The target was a putative restriction endonuclease domain-containing protein from Ktedonobacter sp.

Target sequence: MTLPDHSIIGNNIGRILGNLLQGRRCIVYNSDLYVELSDNYRVCPDATVSCDPRDRRSQDAIRYPCLVVEVLSPTTEARDRGKKSLHYRSCPTIQEYLLINADSPIIEVFRREKKGFWALYTLGRDDIIELPNLEIHFPVAEVYQNTSFEDE

Starting binder sequence: MEERYRISENASIVRLSDDLAAVYLDGRRYRFDIESGIIFYPKPISKETLEELIESLEKFLEELER

Predicted starting complex, target first:
């Protein structure tokens, strides 16, 4: 993975979500703002979506995210990645979270299901990401646009 | 020795370890992490299949609590 690819992917996902959610009550945030999860764990995901008006008035952190996006880097330890995933699943407002691999065109979509279950979908270059809670969808290929993986 | 749980004519679950189970539904195999409650599949599946998986897994988890 190259550092430019990580930055390009982060910009792509923010742009895609911003365009698809334009005119709705949802705001897309980048990594410059803390997300404080319900268990008091703090993270700076690469992108966060909140549709909750309480977050629009917040001066310090997002507290009611519905979608969280992480772009994985080679410096992220597996243990740290597993910790974040556990915290995301414990936060009751999060309905989906995405782990976007920067080493290959693979995206993991975690979706909250009924009765405390979660579903994990592993998607490749030719697949469509569906986020039913937000009623949006977009191709995996668009997330990787302008990266070293676009023409592989 | 892993124990098999028969849920219906078309669904059974095999506990592979303390943390992992295999769910067999309509001739397809799915993995389930017992600790985290995560159902693993490589591609999206139908809403109906997902509902059947969840129902089957609920019954399995109830059996484990005995």

Every structure and every effect on binding described here was computed rather than measured.

With p.Phe32Met/p.Pro42Asp in place, predicted binding fell, and the starting design remained the parent. Phe32, on the binder's fourth strand, had rested against the target's Phe117, while Pro42, in a loop, only grazed the target's Thr122. The candidate could not be placed with confidence, so its new contacts were unknown. Losing an aromatic partner for Phe117 may have hurt, as may putting a charge in the loop, but the two effects could not be separated.

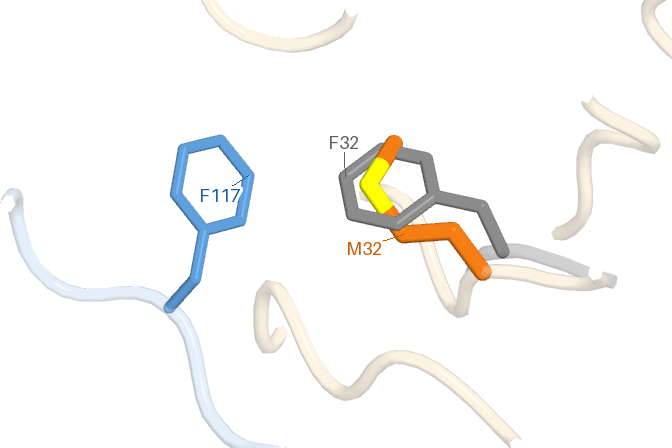
The p.Phe32Met substitution beside the target's Phe117, with the old side chain in gray, the new one in orange and target residues in blue. The close-ups each come from a single predicted structure, whose polar contacts are dashed; some don't hold up in repeat predictions, and the text doesn't count them.

The next candidate, p.Glu51Arg, was flagged for a large drop in predicted affinity and was set aside. Glu51, on the binder's helix, had made only glancing contact with the target's Lys114. No reliable pose emerged with arginine there. Reversing the charge next to a lysine could have introduced repulsion, although so faint an original contact hardly explained the size of the loss.

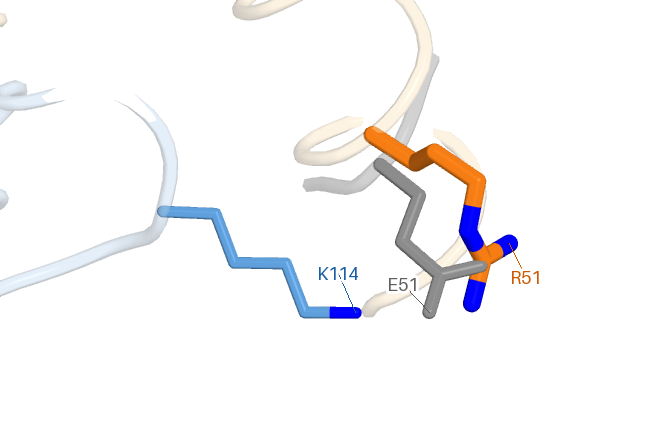
The p.Glu51Arg substitution with the target's Lys114.

For p.Leu57Val/p.Leu61Val, the predicted binding outlook was neutral, and the parent was kept. Both helix leucines had packed against the target's Phe117, and the shorter valines still reached it, although the binder's Ile39 lost touch with that ring. In this setting, smaller hydrophobic side chains seemed enough to cover it.

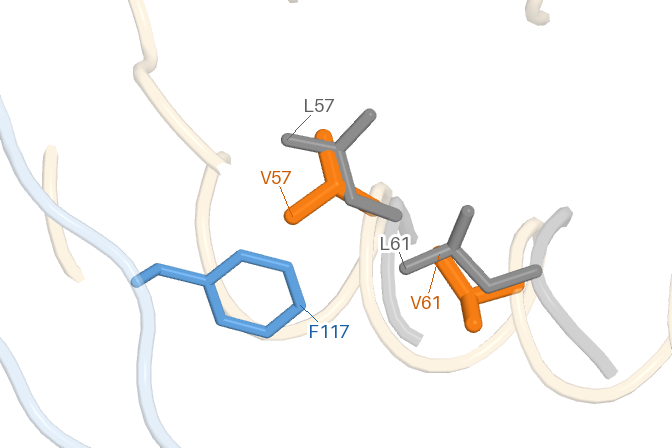
The p.Leu57Val/p.Leu61Val substitutions around the target's Phe117.

When the binder was modified through p.Tyr41Trp/p.Leu50Ile, its computed affinity fell, so neither change was retained. Tyr41, in the loop after the fifth strand, had lain against the target's Ala119 and Tyr121 and formed a backbone hydrogen bond with its Leu120. Leu50, on the helix, had leaned on the target's Glu113. The new complex was too uncertain to read. The larger tryptophan may have been hard to accommodate, though the isoleucine could have contributed too.

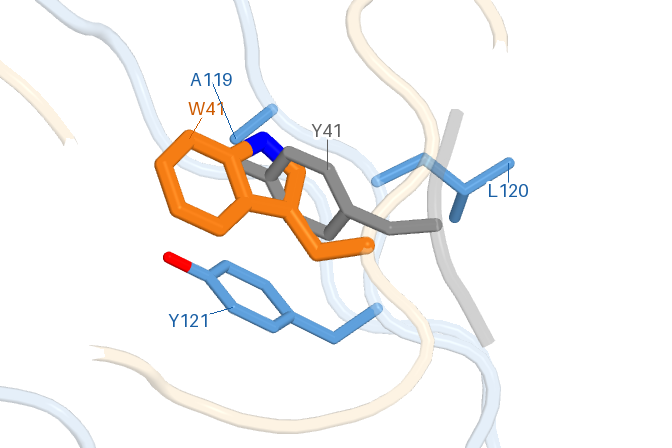
The p.Tyr41Trp substitution near the target's Ala119, Leu120 and Tyr121.

In the p.Ile38Leu variant, the binder's modelled hold on the target was weaker, and the parent stood. Ile38 sat on the fifth strand, which paired with a target strand, and its side chain met the target's Arg89 and Phe110. Leucine yielded no trustworthy pose. The two residues are the same size, but isoleucine branches closer to the backbone and favors strands, so shape may have mattered here.

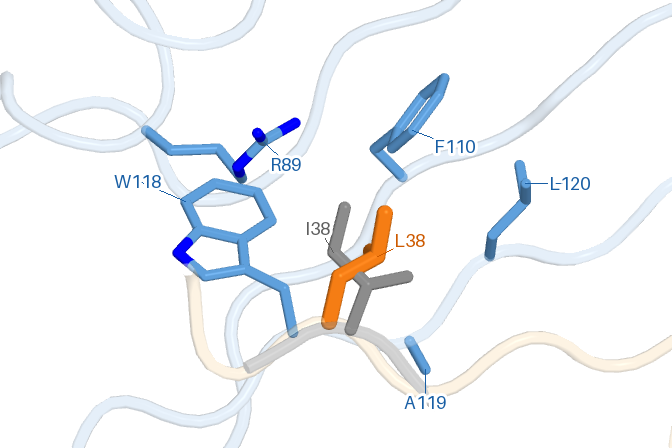
The p.Ile38Leu substitution among the target's Arg89, Phe110, Trp118, Ala119 and Leu120.

With p.Gly37Lys in place, predicted binding rose sharply, and this candidate became the parent. Gly37, on the same binder strand, had offered only a backbone hydrogen bond to the target's Trp118. Lysine kept that bond, packed along the target's Gly116 and Phe117, and added a hydrogen bond to the backbone of its Lys115. A long side chain apparently filled space that glycine had left empty, and replacing so flexible a residue may also have steadied the strand.

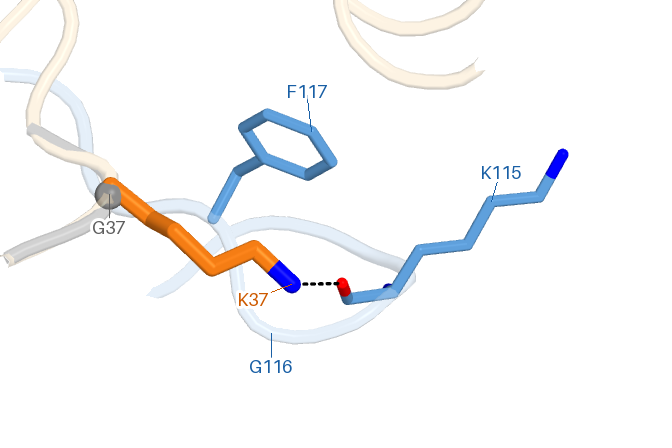
The p.Gly37Lys substitution beside the target's Lys115, Gly116 and Phe117.

The affinity prediction for p.Lys37Met came back flat, and lysine was retained. Methionine gave up the hydrogen bond to the target's Lys115 but preserved the packing on Gly116 and Phe117 and the backbone pairing with Trp118. Elsewhere, the binder's Pro44 settled against the target's Leu123. This suggested that lysine's benefit owed more to its slender hydrocarbon stem than to its charged tip.

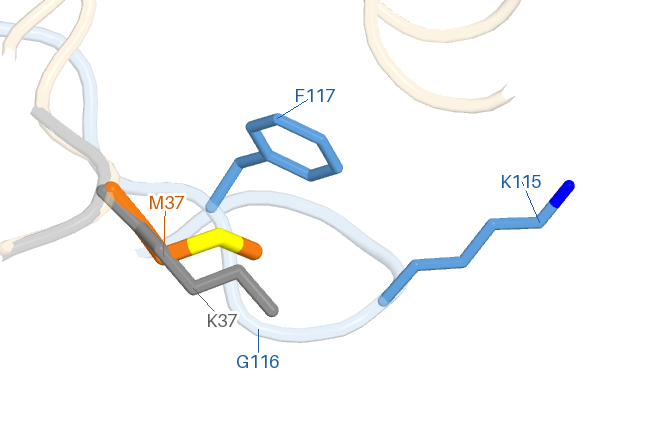
The p.Lys37Met substitution with the target's Lys115, Gly116 and Phe117.

The computed outlook for p.Pro44Arg was neutral, leaving the parent as it was. Pro44, in the binder's loop, had just brushed the target's Tyr121, and arginine found no lasting partner. The binder's Tyr41 picked up a hydrogen bond to Tyr121, with no evident net benefit. Position 44 appeared to lie at the margin of the interface.

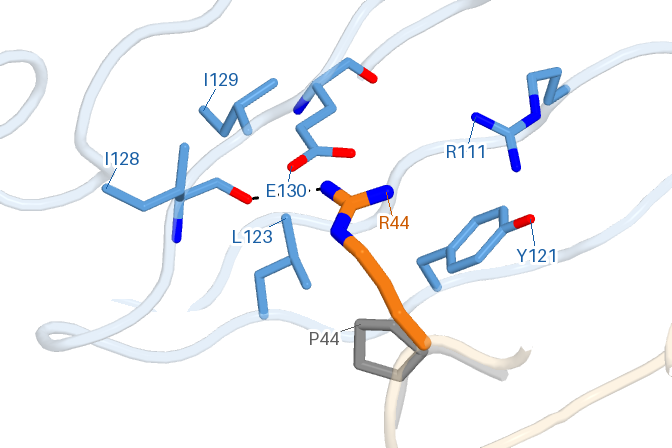
The p.Pro44Arg substitution near target residues including Tyr121 and Leu123.

Through p.Arg31Glu/p.Tyr41Gly, the binder's predicted affinity rose, and both substitutions were carried forward. Position 31, on the fourth strand, had no stable contact with the target before or after. Glycine at 41 lost the tyrosine's packing on the target's Ala119 and Tyr121, along with the backbone bond to Leu120. The contacts therefore did not explain the gain. A freer loop or a shift in overall charge might have helped, but neither substitution was tested alone.

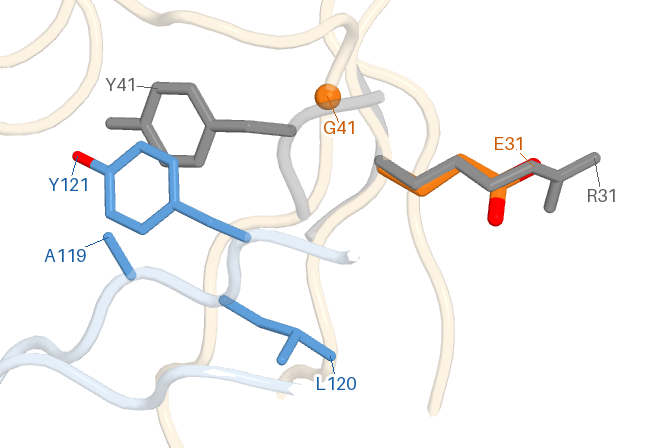
The p.Arg31Glu/p.Tyr41Gly substitutions, with the target's Ala119, Leu120 and Tyr121.

In the p.Leu50Ile/p.Glu58Lys variant, the expected hold on the target was essentially unchanged, and the parent stayed. Isoleucine at helix position 50 met the target's Glu113 as leucine had. Further along the helix, Lys58 still lay against the target's Phe117, but a salt bridge with its Lys115 gave way to like charges sitting close together. The binder's Ile54 gained packing on Lys115. Either that compensated, or the salt bridge had been worth little, as is common for ion pairs exposed to water.

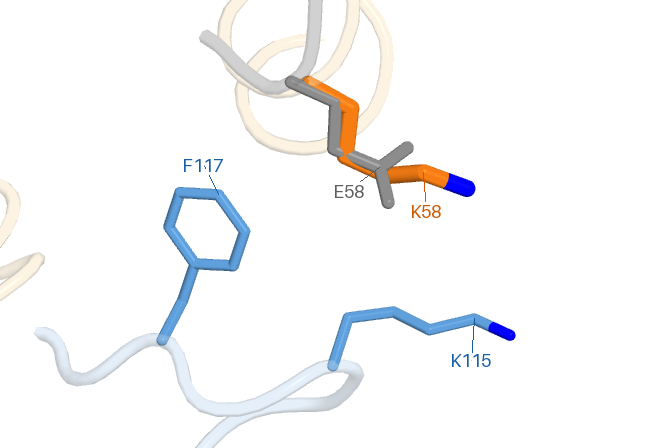
The p.Glu58Lys substitution beside the target's Lys115 and Phe117.

With p.Pro42Val/p.Arg66Gln in place, modelled binding improved, making this candidate the new parent. Pro42 had no persistent target contact by this stage, whereas valine packed against the target's Tyr121. The binder's Ile54 also gained contact with the target's Glu113. Position 66, the binder's last residue, engaged the target in neither form. A small hydrophobic group against the tyrosine ring was a plausible source of the gain, though the pairing left the credit uncertain.

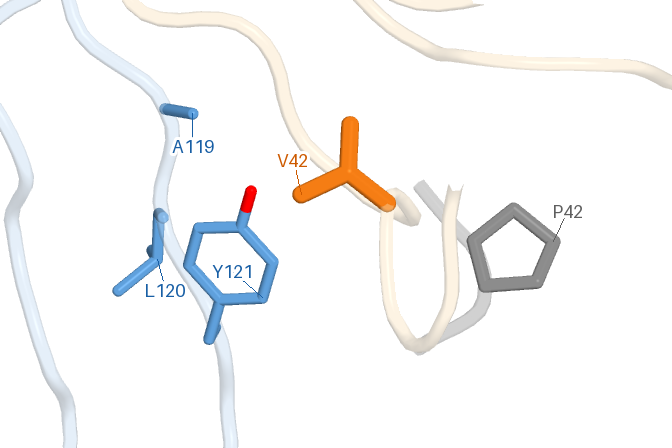
The p.Pro42Val substitution near the target's Ala119, Leu120 and Tyr121, with the old binder laid onto the new pose.

The computed affinity of p.Lys43Asn registered as level, and the substitution was not adopted. Lys43, in the binder's loop, had stretched across the target's Leu123 and formed a salt bridge with its Asp127. The shorter, neutral asparagine only skimmed those residues, Tyr121 and Thr122. Here too, a salt bridge could apparently be given up at little cost.

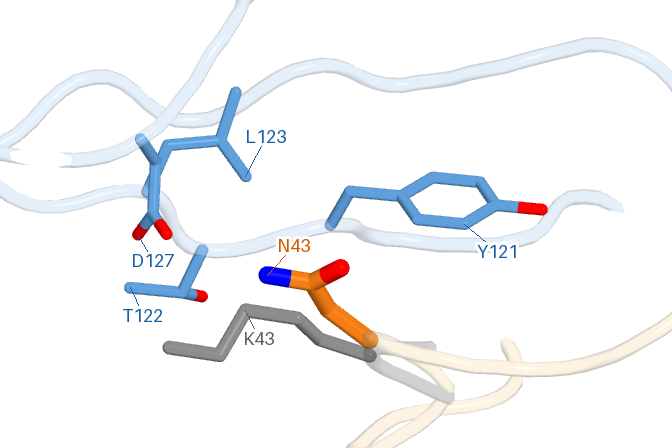
The p.Lys43Asn substitution with the target's Tyr121, Thr122, Leu123 and Asp127.

For p.Arg15Gln/p.Glu51Asp, the predicted binding outlook was negative, and the parent was retained. Position 15, on the binder's second strand, made no steady contact with either side chain. Asp51 turned a faint contact with the target's Lys114 into a salt bridge, and the binder's Val42 gained packing on the target's Ala119. These additions did not account for a loss. Aspartate suits helices less well than glutamate, and removing Arg15 might have affected the binder's own fold.

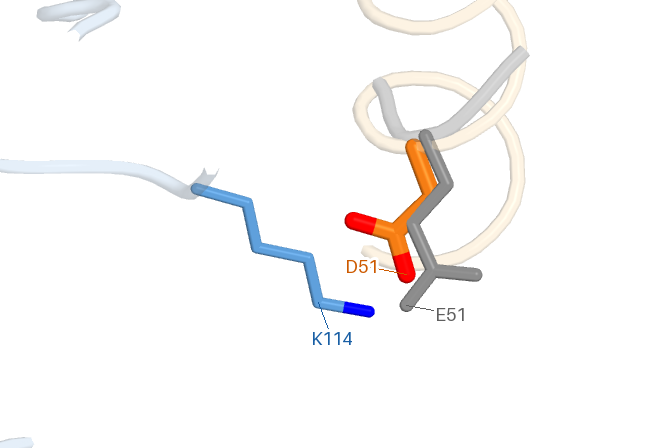
The p.Glu51Asp substitution beside the target's Lys114.

Modifying the binder through p.Glu51Gln/p.Leu61Val lowered its expected affinity, and the pair was dropped. Gln51 grazed the target's Lys114 much as glutamate had, but without the complementary charge. Val61 no longer kept hold of the target's Phe117, although it had reached the ring in the earlier candidate that also carried Val57. Either the missing charge or the thinner hydrophobic cover could have been responsible.

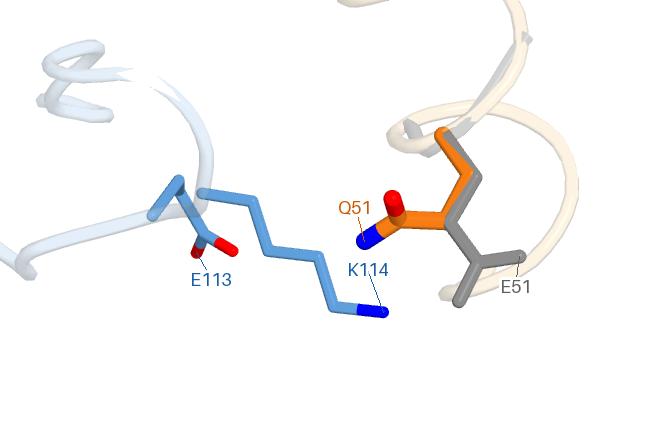
The p.Glu51Gln substitution near the target's Glu113 and Lys114.

In the p.Ile39Met variant, the binder's predicted grip was about the same, so isoleucine stayed. This fifth-strand position kept its backbone hydrogen bonds to the target's Trp118 and Leu120, while the side chain shifted from the target's Phe117 to its Glu113 and Ala119. With the strand pairing intact, one patch of packing seemed able to stand in for another.

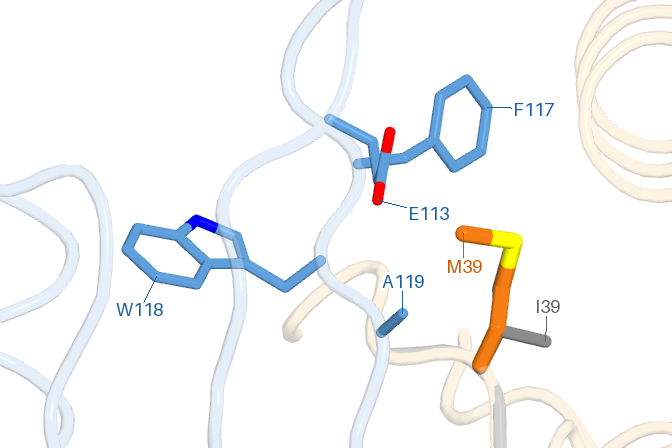
The p.Ile39Met substitution among the target's Glu113, Phe117, Trp118 and Ala119.

With p.Lys37Arg/p.Leu61His in place, computed binding fell steeply, and the parent held. Arg37 reproduced lysine's hydrogen bonds to the backbone of the target's Lys115 and Trp118, as well as its packing on Gly116 and Phe117. His61 still touched Phe117, as leucine had. The contacts gave no reason for the drop, though a polar histidine may have been a poor fit for the hydrophobic cluster around that ring.

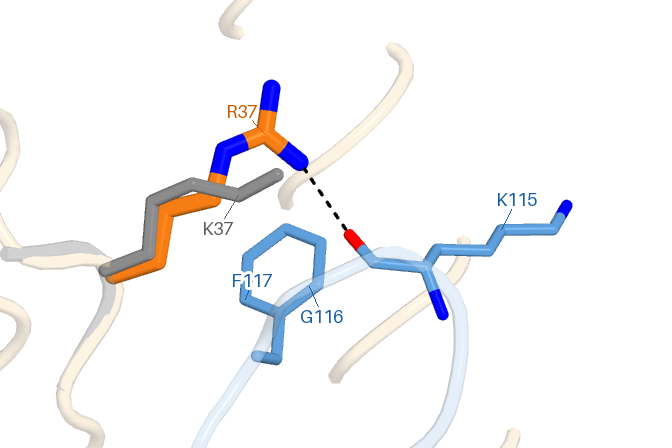
The p.Lys37Arg substitution beside the target's Lys115, Gly116 and Phe117.

The affinity prediction for p.Lys47Gln pointed down, and lysine was kept. Lys47, early in the binder's helix, had no regular partner on the target, and glutamine came only into light contact with the target's Glu113. Direct contacts explained little, but the lysine may have supplied a longer-range attraction to that glutamate.

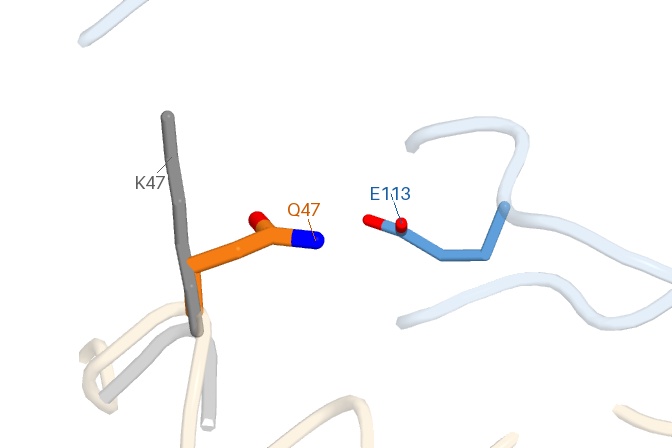
The p.Lys47Gln substitution near the target's Glu113.

The modelled binding outlook for p.Lys37Arg alone was negative, and the parent again stood. Arginine once more matched lysine's contacts with the target's Lys115 through Trp118, and the binder's Val42 gained packing on the target's Ala119. Since methionine had been tolerated here, arginine's broad, flat tip may have fitted less well than an unbranched chain. The loss was smaller than with His61 alongside, implying that the histidine had added a cost of its own.

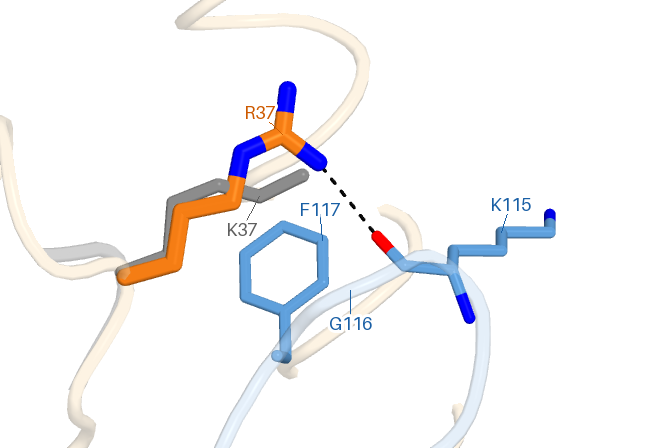
The p.Lys37Arg substitution with the target's Lys115, Gly116 and Phe117.

The best design overall carried p.Arg31Glu/p.Gly37Lys/p.Tyr41Gly/p.Pro42Val/p.Arg66Gln. It had a confidently modelled interface and was predicted to bind far better than the starting design.

Final binder sequence: MEERYRISENASIVRLSDDLAAVYLDGRRYEFDIESKIIFGVKPISKETLEELIESLEKFLEELEQ

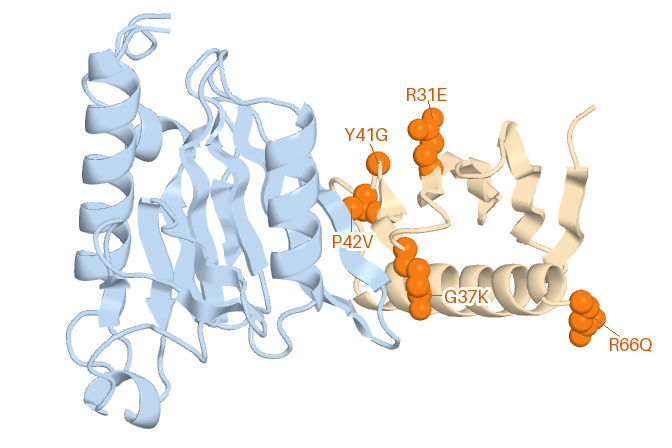
The whole final complex, with the target in pale blue, the binder in pale orange and side chains that differ from the start as orange spheres.

Against this target, the predictions favored a binder strand paired with the backbone of the target's Trp118 and Leu120, through binder positions 37 and 39. Position 37 did best with a long, unbranched side chain, lysine or methionine, lying along the target's Gly116 and Phe117. Position 38 preferred isoleucine against the target's Arg89 and Phe110, while Phe40 covered its Leu120. The target's Phe117 was the hub, surrounded by the binder's hydrophobic Phe32, Ile39, Ile54, Leu57 and Leu61. In the loop, Gly41 and a Val42 that reached the target's Tyr121 were favored, though each arrived with another substitution.

The predicted salt bridges from the binder's Lys43 and Glu58 looked dispensable, yet Lys47 and Glu51 seemed worth keeping despite scarcely touching the target. The predictions argued against glycine or arginine at binder position 37, leucine at 38 and especially arginine at 51, and more tentatively against tryptophan at 41 and histidine at 61. Overall, they favored well-shaped hydrophobic packing around an intact strand pairing over additional ion pairs.